# Mutating a nanobody against an archaeal antibiotic biosynthesis monooxygenase

The target was an archaeal antibiotic biosynthesis monooxygenase.

Target sequence: MTITLIATMSIREGMMEDAKKALKEGVPKVLANEPGLLEYSPHTVGGKGNENLIIFYEIYKDQEAQKIHGENQRKFDFMHTFGRYVDRNVPVDFKFCSKIL

Starting nanobody, numbered sequentially rather than by an antibody scheme: QVQLQESGGGLVQAGGSLRLSCAVSGSGFTIRGAGWYRQAPGKQREFVASIDSDGSTKYRDSVKGRFTISRDNAKNTVYLQMNSLKPEDTAVYYCNAEIRHGFRAFVDFRYWGQGTQVTVSS

Predicted structure:
């Protein structure tokens, strides 16, 4: 039914504030253009050693909504800008989740 | 999670052949480009061969005509056929891939394998 994803990405050293700015401008636009994207919220991560991490909490209505999101990612200028701040050499982590309650 | 694992290395006599494989495990991704690099003891890692998403290939001059890079998209595997091997080809060979995840299609992530040893004896 719904698809829940937690995605963890590393930001290049010194780029976290620029990355946050890009996300603050861009995330609302993604949500406004994708009614099937029920949750799309980036978070910083607390704790020592986590200073360059951003976690995205994402819920898709269905697989079609997930496909649309993937196709749309290259359309938005903010995504290309944000992408430049991502550390491409650190593997991205994806966790597909199921609610317990 | 995407992982790259090389195989096919080993010991071979000069003039012999080896075929290296780089298996890309996981799901929900596209391989955008891939390559092979090598590193001999005490030397910097050097480019060997690459193949892009369109199938276009590039080779280090010293291996051109002897080595062939290829890919099998159905198996998510990249190959390096190494013919007419010479002692100077001795190195650890690393595969590298640019991976586009469906959930993060705005950036292509670079992944490296752990390496496989190739030793060419005279």
């Amino acid at each position: 039914m719904t698809i829940t994803l937690i995605a963890t990405m590393s930001i290049r050293e010194g780029m976290m504030e620029d990355a946050k700015k890009a996300l603050k401008e861009g995330v609302p636009k993604v949500l406004a253009n994708e009614p099937g994207l029920l949750e799309y919220s980036p978070h910083t991560v607390g704790g020592k050693g986590n200073e360059n991490l951003i976690i995205f909490y994402e819920i898709y209505k269905d697989q079609e909504a997930q496909k649309i999101h993937g196709e749309n990612q290259r359309k938005f200028d903010f995504m290309h800008t944000f992408g430049r701040y991502v550390d491409r050499n650190v593997p991205v982590d994806f966790k597909f989740c199921s609610k317990i309650l | 999670q995407v992982q790259l694992q090389e195989s096919g290395g080993g010991l071979v006599q000069a003039g012999g052949s080896l075929r290296l494989s780089c298996a890309v495990s996981g799901s929900g991704f596209t391989i955008r480009g891939a390559g092979w690099y090598r590193q001999a003891p005490g030397k910097q890692r050097e480019f060997v061969a690459s193949i892009d998403s369109d199938g276009s290939t590039k080779y280090r001059d010293s291996v051109k005509g002897r080595f062939t890079i290829s890919r099998d998209n159905a198996k998510n595997t990249v190959y390096l056929q190494m013919n007419s091997l010479k002692p100077e080809d001795t190195a650890v060979y690393y595969c590298n891939a640019e991976i586009r995840h469906g959930f993060r299609a705005f950036v292509d992530f670079r992944y490296w394998g752990q390496g496989t040893q190739v030793t060419v004896s005279s």

All structures and binding effects described here came from computation, and none was measured.

## 1. R100G/R104T

The first variant replaced two arginines in the binder's CDR3 loop. R100 had lain near the target's like-charged R74, while R104 had contacted target M9, F56 and F94, formed a salt bridge with E58 and hydrogen-bonded to Q73 through its backbone.

Predicted binding was severely impaired relative to the starting design, which remained the incumbent. The variant could not be placed reliably on the target, and neither mutation could be blamed individually.

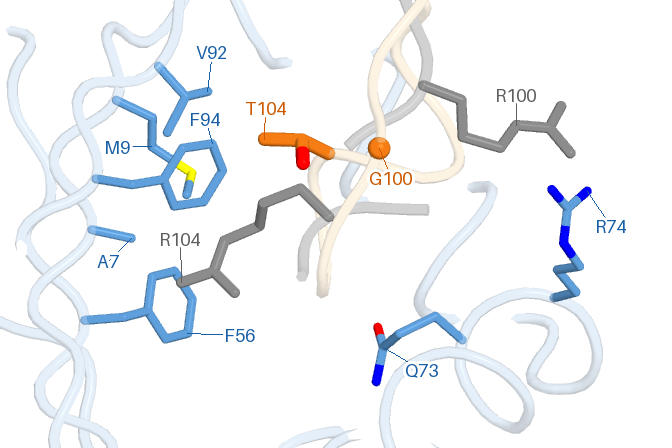
R100G/R104T near target M9, F56, R74 and F94, with old side chains in gray, new ones in orange and target residues in blue. Here and below, any dashes link polar atoms that lie close in one sampled model; some don't hold up in repeat predictions, and the text doesn't count them.

## 2. R110K/Y111L

At the end of CDR3, R110 had formed a backbone-to-backbone hydrogen bond with target R88 despite their like charges, and Y111 had rested against P91 in the same target loop.

Predicted affinity worsened sharply, and no dependable complex emerged. Lysine kept the charge and leucine offered a nonpolar surface, so shape may have mattered, although the two effects were not separable.

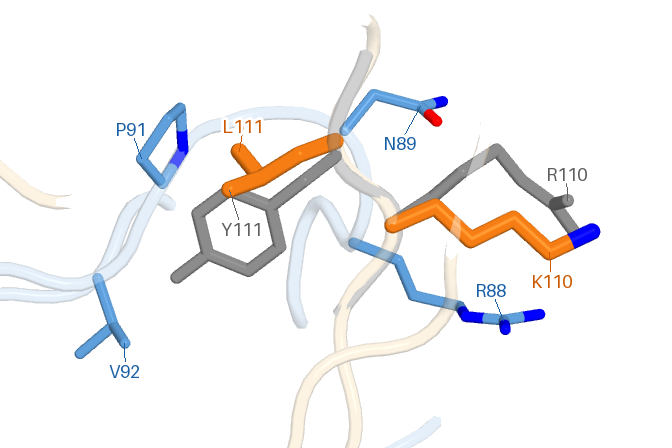
R110K/Y111L laid onto the incumbent's pose, beside target R88 and P91.

## 3. F106M

This mutation exchanged a CDR3 ring for a flexible chain. F106 had touched M9 on a target strand and the helical residues Q73, M79, F82 and G83.

What followed was a predicted impairment of binding. M106 retained Q73, M79 and F82 but no longer reached M9 or G83. Binder V107 settled against target G83 and V86, while hydrogen bonds from binder Q1 to target D93 and from R104 to target Q73 disappeared. Methionine probably filled this largely hydrophobic site less completely than a broad ring.

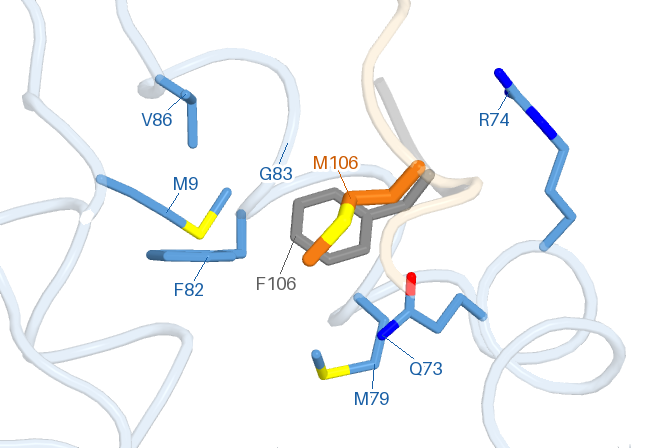
F106M among target M9, Q73, M79, F82 and G83.

## 4. V107A

Binder V107, the next residue in CDR3, had only grazed target G83 and R88 in the incumbent.

In binding terms, the alanine variant was predicted to be greatly impaired, and its position on the target was uncertain. Such light contacts did not explain so large a loss, though the branched valine may have helped shape the loop.

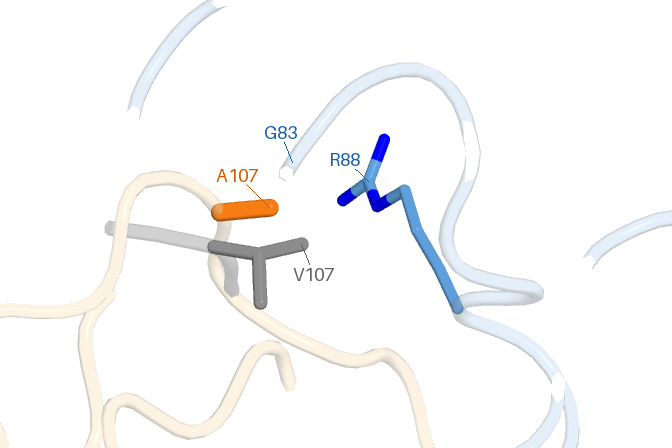
V107A laid onto the incumbent's pose, near target G83 and R88.

## 5. R100Y

Tyrosine replaced the binder's R100, removing the positive charge that had sat close to target R74.

Predicted affinity fell steeply, and the model yielded no trustworthy pose. Any relief of repulsion was evidently insufficient, suggesting that the arginine had a role its target contacts did not reveal.

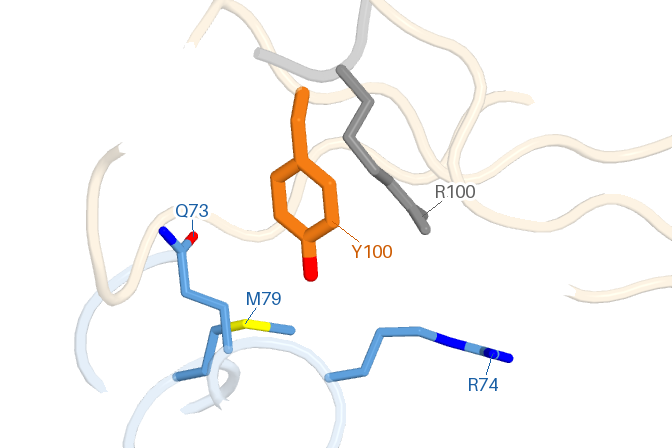
R100Y near target Q73, R74 and M79.

## 6. A105L

This mutation enlarged A105, a CDR3 residue that had lain against helical R74 of the target and hydrogen-bonded to Q73 through its backbone.

The predicted consequence was a large loss of binding, with no settled arrangement of the two proteins. With the backbone so near the helix, there may have been too little room for a projecting leucine.

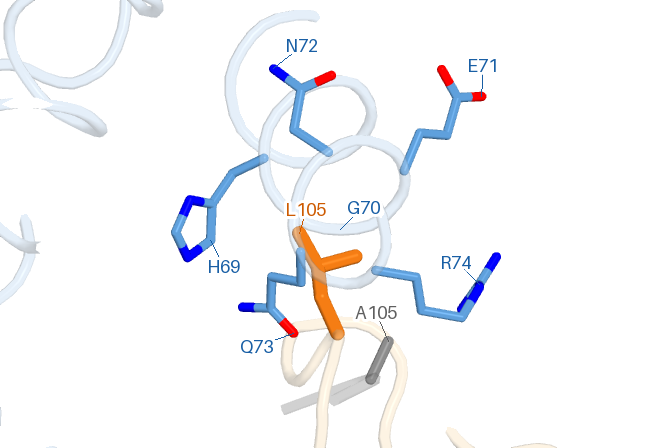
A105L laid onto the incumbent's pose, beside target G70, Q73 and R74.

## 7. D108E

Binder D108 had made only marginal contact with target R88. Glutamate preserved its charge and added one methylene group.

Binding was predicted to be much impaired, and the variant lacked a reliable pose. The contacts offered no explanation, but a short aspartate can stabilize a loop turn in ways that glutamate cannot.

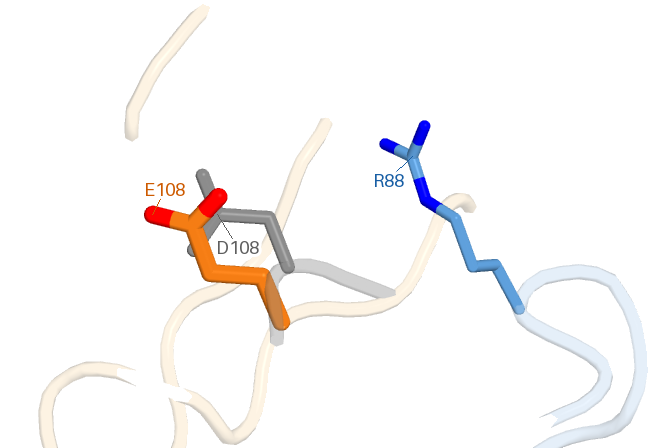
D108E laid onto the incumbent's pose, next to target R88.

## 8. R100D

Here the charge of binder R100 was reversed, putting an acid where arginine had neighbored the target's positive R74.

Predicted affinity worsened greatly, and no convincing complex was obtained. Charge complementarity on paper was therefore a poor guide. As with tyrosine, the loss of arginine may have disturbed the conformation of CDR3.

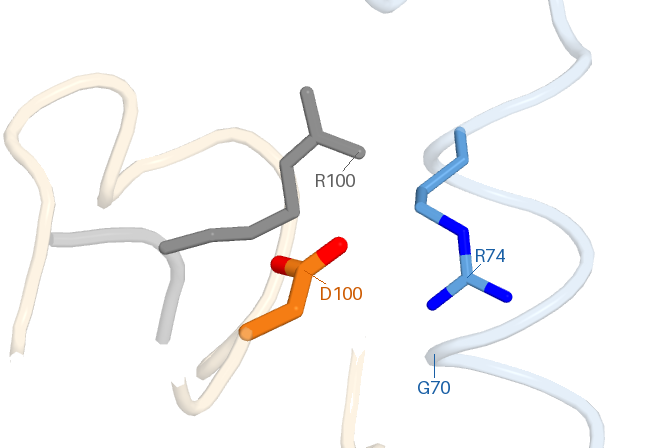
R100D near target G70 and R74.

## 9. R100K/F106N

This variant kept a positive charge at binder position 100, near target R74. It also put a small amide in place of F106, which had contacted target M9, Q73, M79, F82 and G83.

A severe impairment of binding was predicted, and the pose was unresolved. Asparagine was plausibly a poor match for the hydrophobic site, but its presence left open whether lysine alone would have been tolerated.

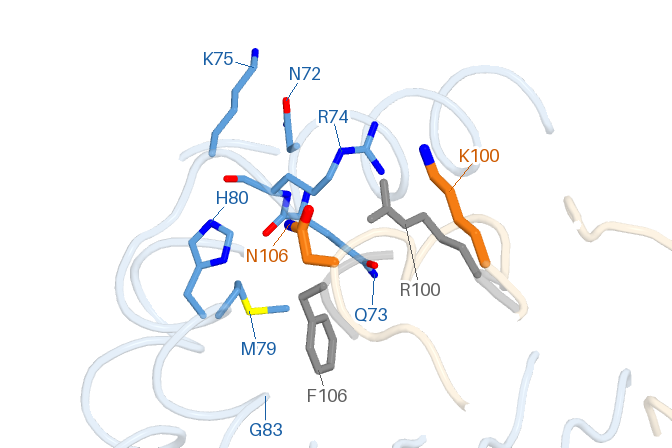
R100K/F106N laid onto the incumbent's pose, near target Q73, R74, M79 and G83.

## 10. G102D/R104V

Binder G102 had brushed G70 and Q73 on a target helix. R104 had reached target M9, F56 and F94, paired with E58 and made a backbone hydrogen bond to Q73.

Predicted binding improved, and this variant became the incumbent. V104 gave up F56 and the salt bridge but kept M9, F94 and the backbone bond, while D102 lightly touched G70, Q73 and R74. Binder V107 gained contact with target G83 and V86, whereas Q1 stopped resting on target D93 and F103 on target F94.

A compact hydrophobe may have suited the nonpolar strand residues, and an acid the vicinity of R74, but neither mutation was tested alone.

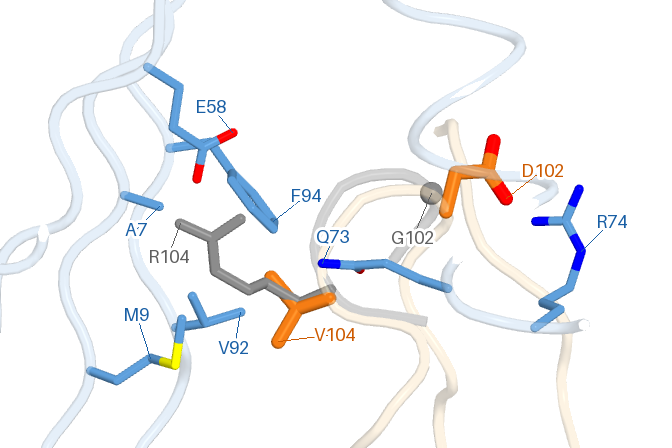
G102D/R104V among target M9, E58, Q73, R74 and F94.

## 11. Y111R

In the new incumbent, binder Y111 still lay against target P91. The mutation replaced its ring with a long, positively charged chain.

Predicted affinity dropped sharply, and the variant could not be positioned with confidence. Arginine probably covered the nonpolar proline poorly, and it added positive charge near a target loop already carrying R88.

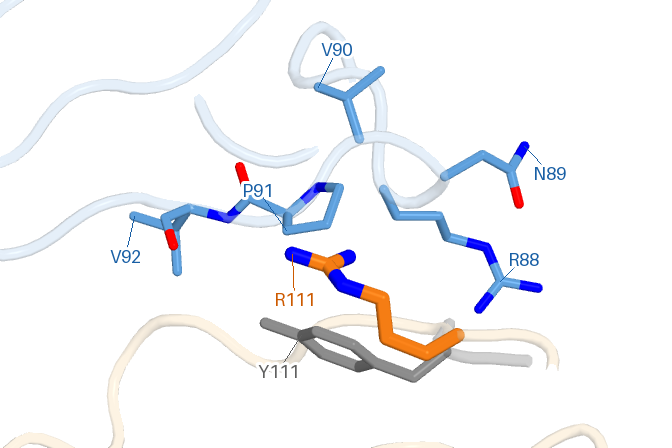
Y111R laid onto the incumbent's pose, beside target R88, N89 and P91.

## 12. F103L/Y111I

Two CDR3 aromatics became aliphatic. F103 had contacted target Q66 on a helix and F96 on a strand, and Y111 had contacted target P91.

No net effect on binding was predicted, so the incumbent stayed. L103 touched Q66 and F94 and made a backbone hydrogen bond to Q73, while I111 kept P91. Elsewhere, binder V2 met target P91, and binder F29 and V104 met target V92. Binder H101 lost V92, and V107 lost target G83 and R88. These gains and losses may have cancelled, as may the effects of the two mutations.

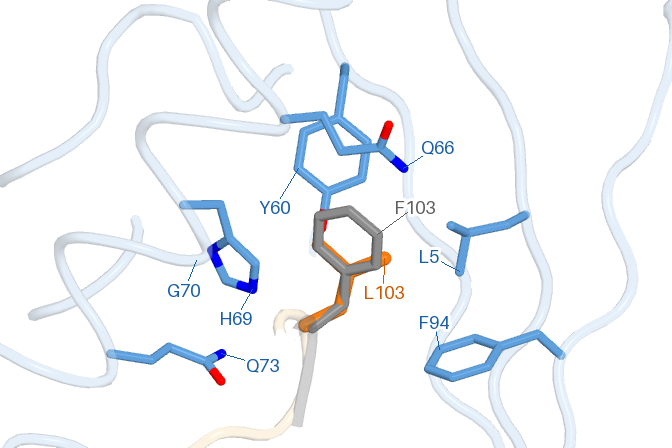
F103L near target Q66, Q73 and F94.

## 13. F106S/Y111Q

Both mutations replaced binder rings with polar groups. In the incumbent, F106 had lain against target Q73, M79, F82 and G83, and Y111 against target P91.

The variant was predicted to bind far more weakly and had no credible pose. Lost nonpolar contact at either site could have been responsible, in keeping with the single mutations F106M and Y111R.

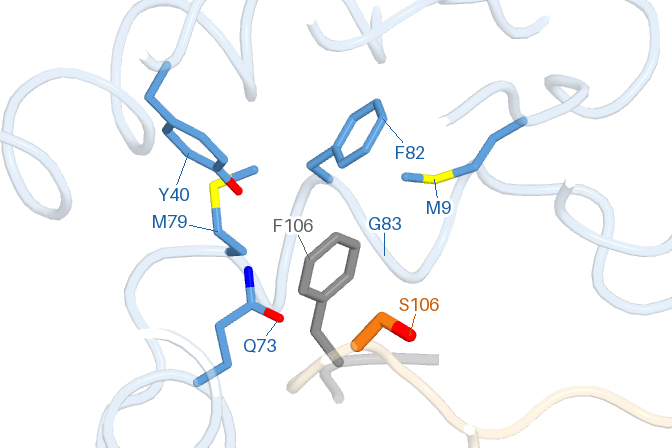
F106S laid onto the incumbent's pose, among target Q73, M79, F82 and G83.

## 14. V104Q/Y111I

Binder V104 had touched target M9 and F94 and hydrogen-bonded to Q73 through its backbone, while Y111 had covered target P91.

Predicted affinity worsened greatly. Q104 formed hydrogen bonds with E58 and Q73 and kept F94, but lost M9; I111 retained P91. The salt bridge between binder E98 and target R88 disappeared, as did the contacts of binder A105 with Q73 and V107 with target V86.

Because Y111I had been tolerated in variant 12, glutamine was the likelier cause. Its hydrogen bonds apparently did not repay the loss of M9, which both arginine and valine had reached.

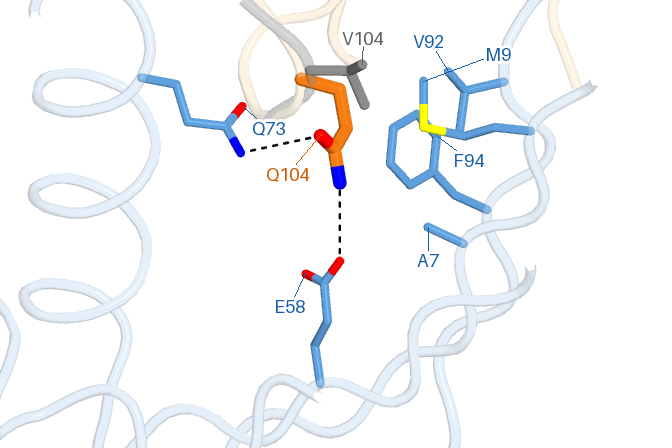
V104Q among target M9, E58, Q73 and F94.

## 15. F109I

Isoleucine replaced F109, a CDR3 residue that had spanned V86, R88 and V92 in the target loop.

The predicted result was weaker binding. I109 retained R88 and V92 but lost V86, and binder H101 also parted from V92. The ring's reach, beyond its hydrophobicity, seemed necessary to cover this loop.

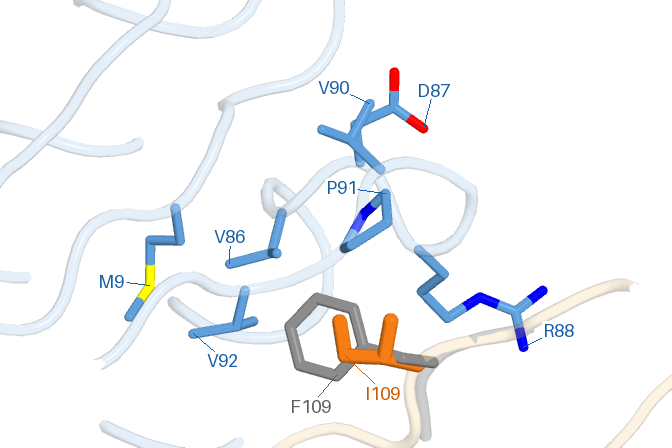
F109I against target V86, R88 and V92.

## 16. A105P

In the incumbent, binder A105 had both rested against target Q73 and formed a backbone hydrogen bond with it.

The proline variant was essentially unchanged in predicted binding and was not carried forward. P105 contacted Q73 and R74, but the backbone bonds from binder positions 104 and 105 to Q73 were lost. Binder D102 gained a backbone hydrogen bond to R74, and F109 reached target P91, perhaps compensating. Unlike leucine, the compact proline apparently fitted beside the helix.

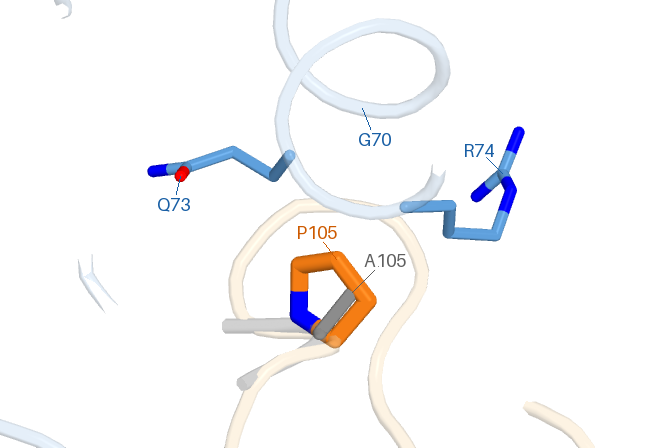
A105P beside target G70, Q73 and R74.

## 17. F103L

This variant mutated binder F103, which had contacted target Q66 and F96, while leaving Y111 in place.

Predicted affinity improved, and the variant became the incumbent. L103 kept both contacts, and binder F109 gained target P91. The smaller side chain may have let CDR3 seat more closely, though the contacts changed too little to establish this. Comparison with variant 12 suggested that Y111I had offset the benefit there.

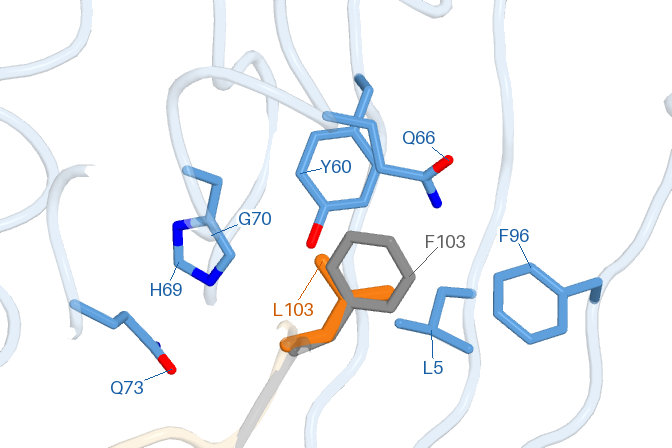
F103L near target Q66, H69 and F96.

## What the predictions favor

The best design carried G102D/F103L/R104V. It was predicted to bind far better than the starting nanobody, with a confidently modelled interface.

Final sequence: QVQLQESGGGLVQAGGSLRLSCAVSGSGFTIRGAGWYRQAPGKQREFVASIDSDGSTKYRDSVKGRFTISRDNAKNTVYLQMNSLKPEDTAVYYCNAEIRHDLVAFVDFRYWGQGTQVTVSS

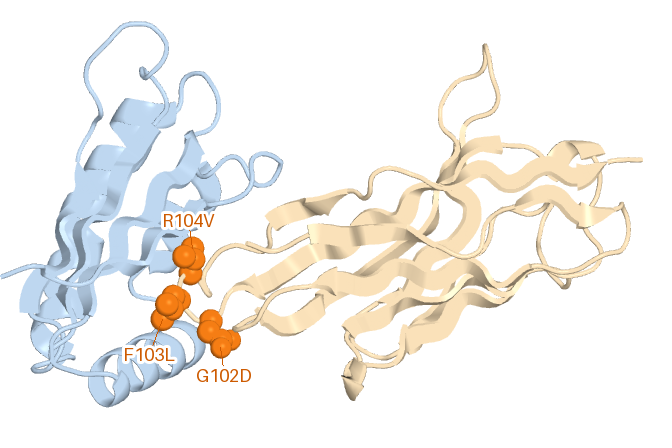
The whole final complex, with the target in pale blue, the binder in pale orange and the side chains at G102D/F103L/R104V as orange spheres.

CDR3 carried this interface. The predictions favored medium-sized aliphatic side chains toward the target's strands: leucine at binder position 103, against Q66 and F96, and valine at 104, against M9 and F94, although valine was only tested alongside D102. Binder H101 added contact with target V92 and F94. Aromatic rings were preferred elsewhere, with F106 against target M9, M79, F82 and G83, F109 across the target loop from V86 to V92, and Y111 on target P91.

Polar contacts surrounded this core. Binder E98 and D102 formed salt bridges with target R88 and R74, respectively. The binder's backbone hydrogen-bonded to target Q73 at positions 104 and 105 and to R88 at 108 and 110, and R110 also bonded to target N89. Position 105 accepted a compact residue, either alanine or proline.

The predictions argued against leucine at 105, nonaromatic replacements at 106 and 109, arginine at 111 and, less directly, glutamine at 104. They also favored keeping R100, V107 and D108, since every variant that altered one of them was predicted to bind far worse, however minor or unfavorable its original contacts had looked.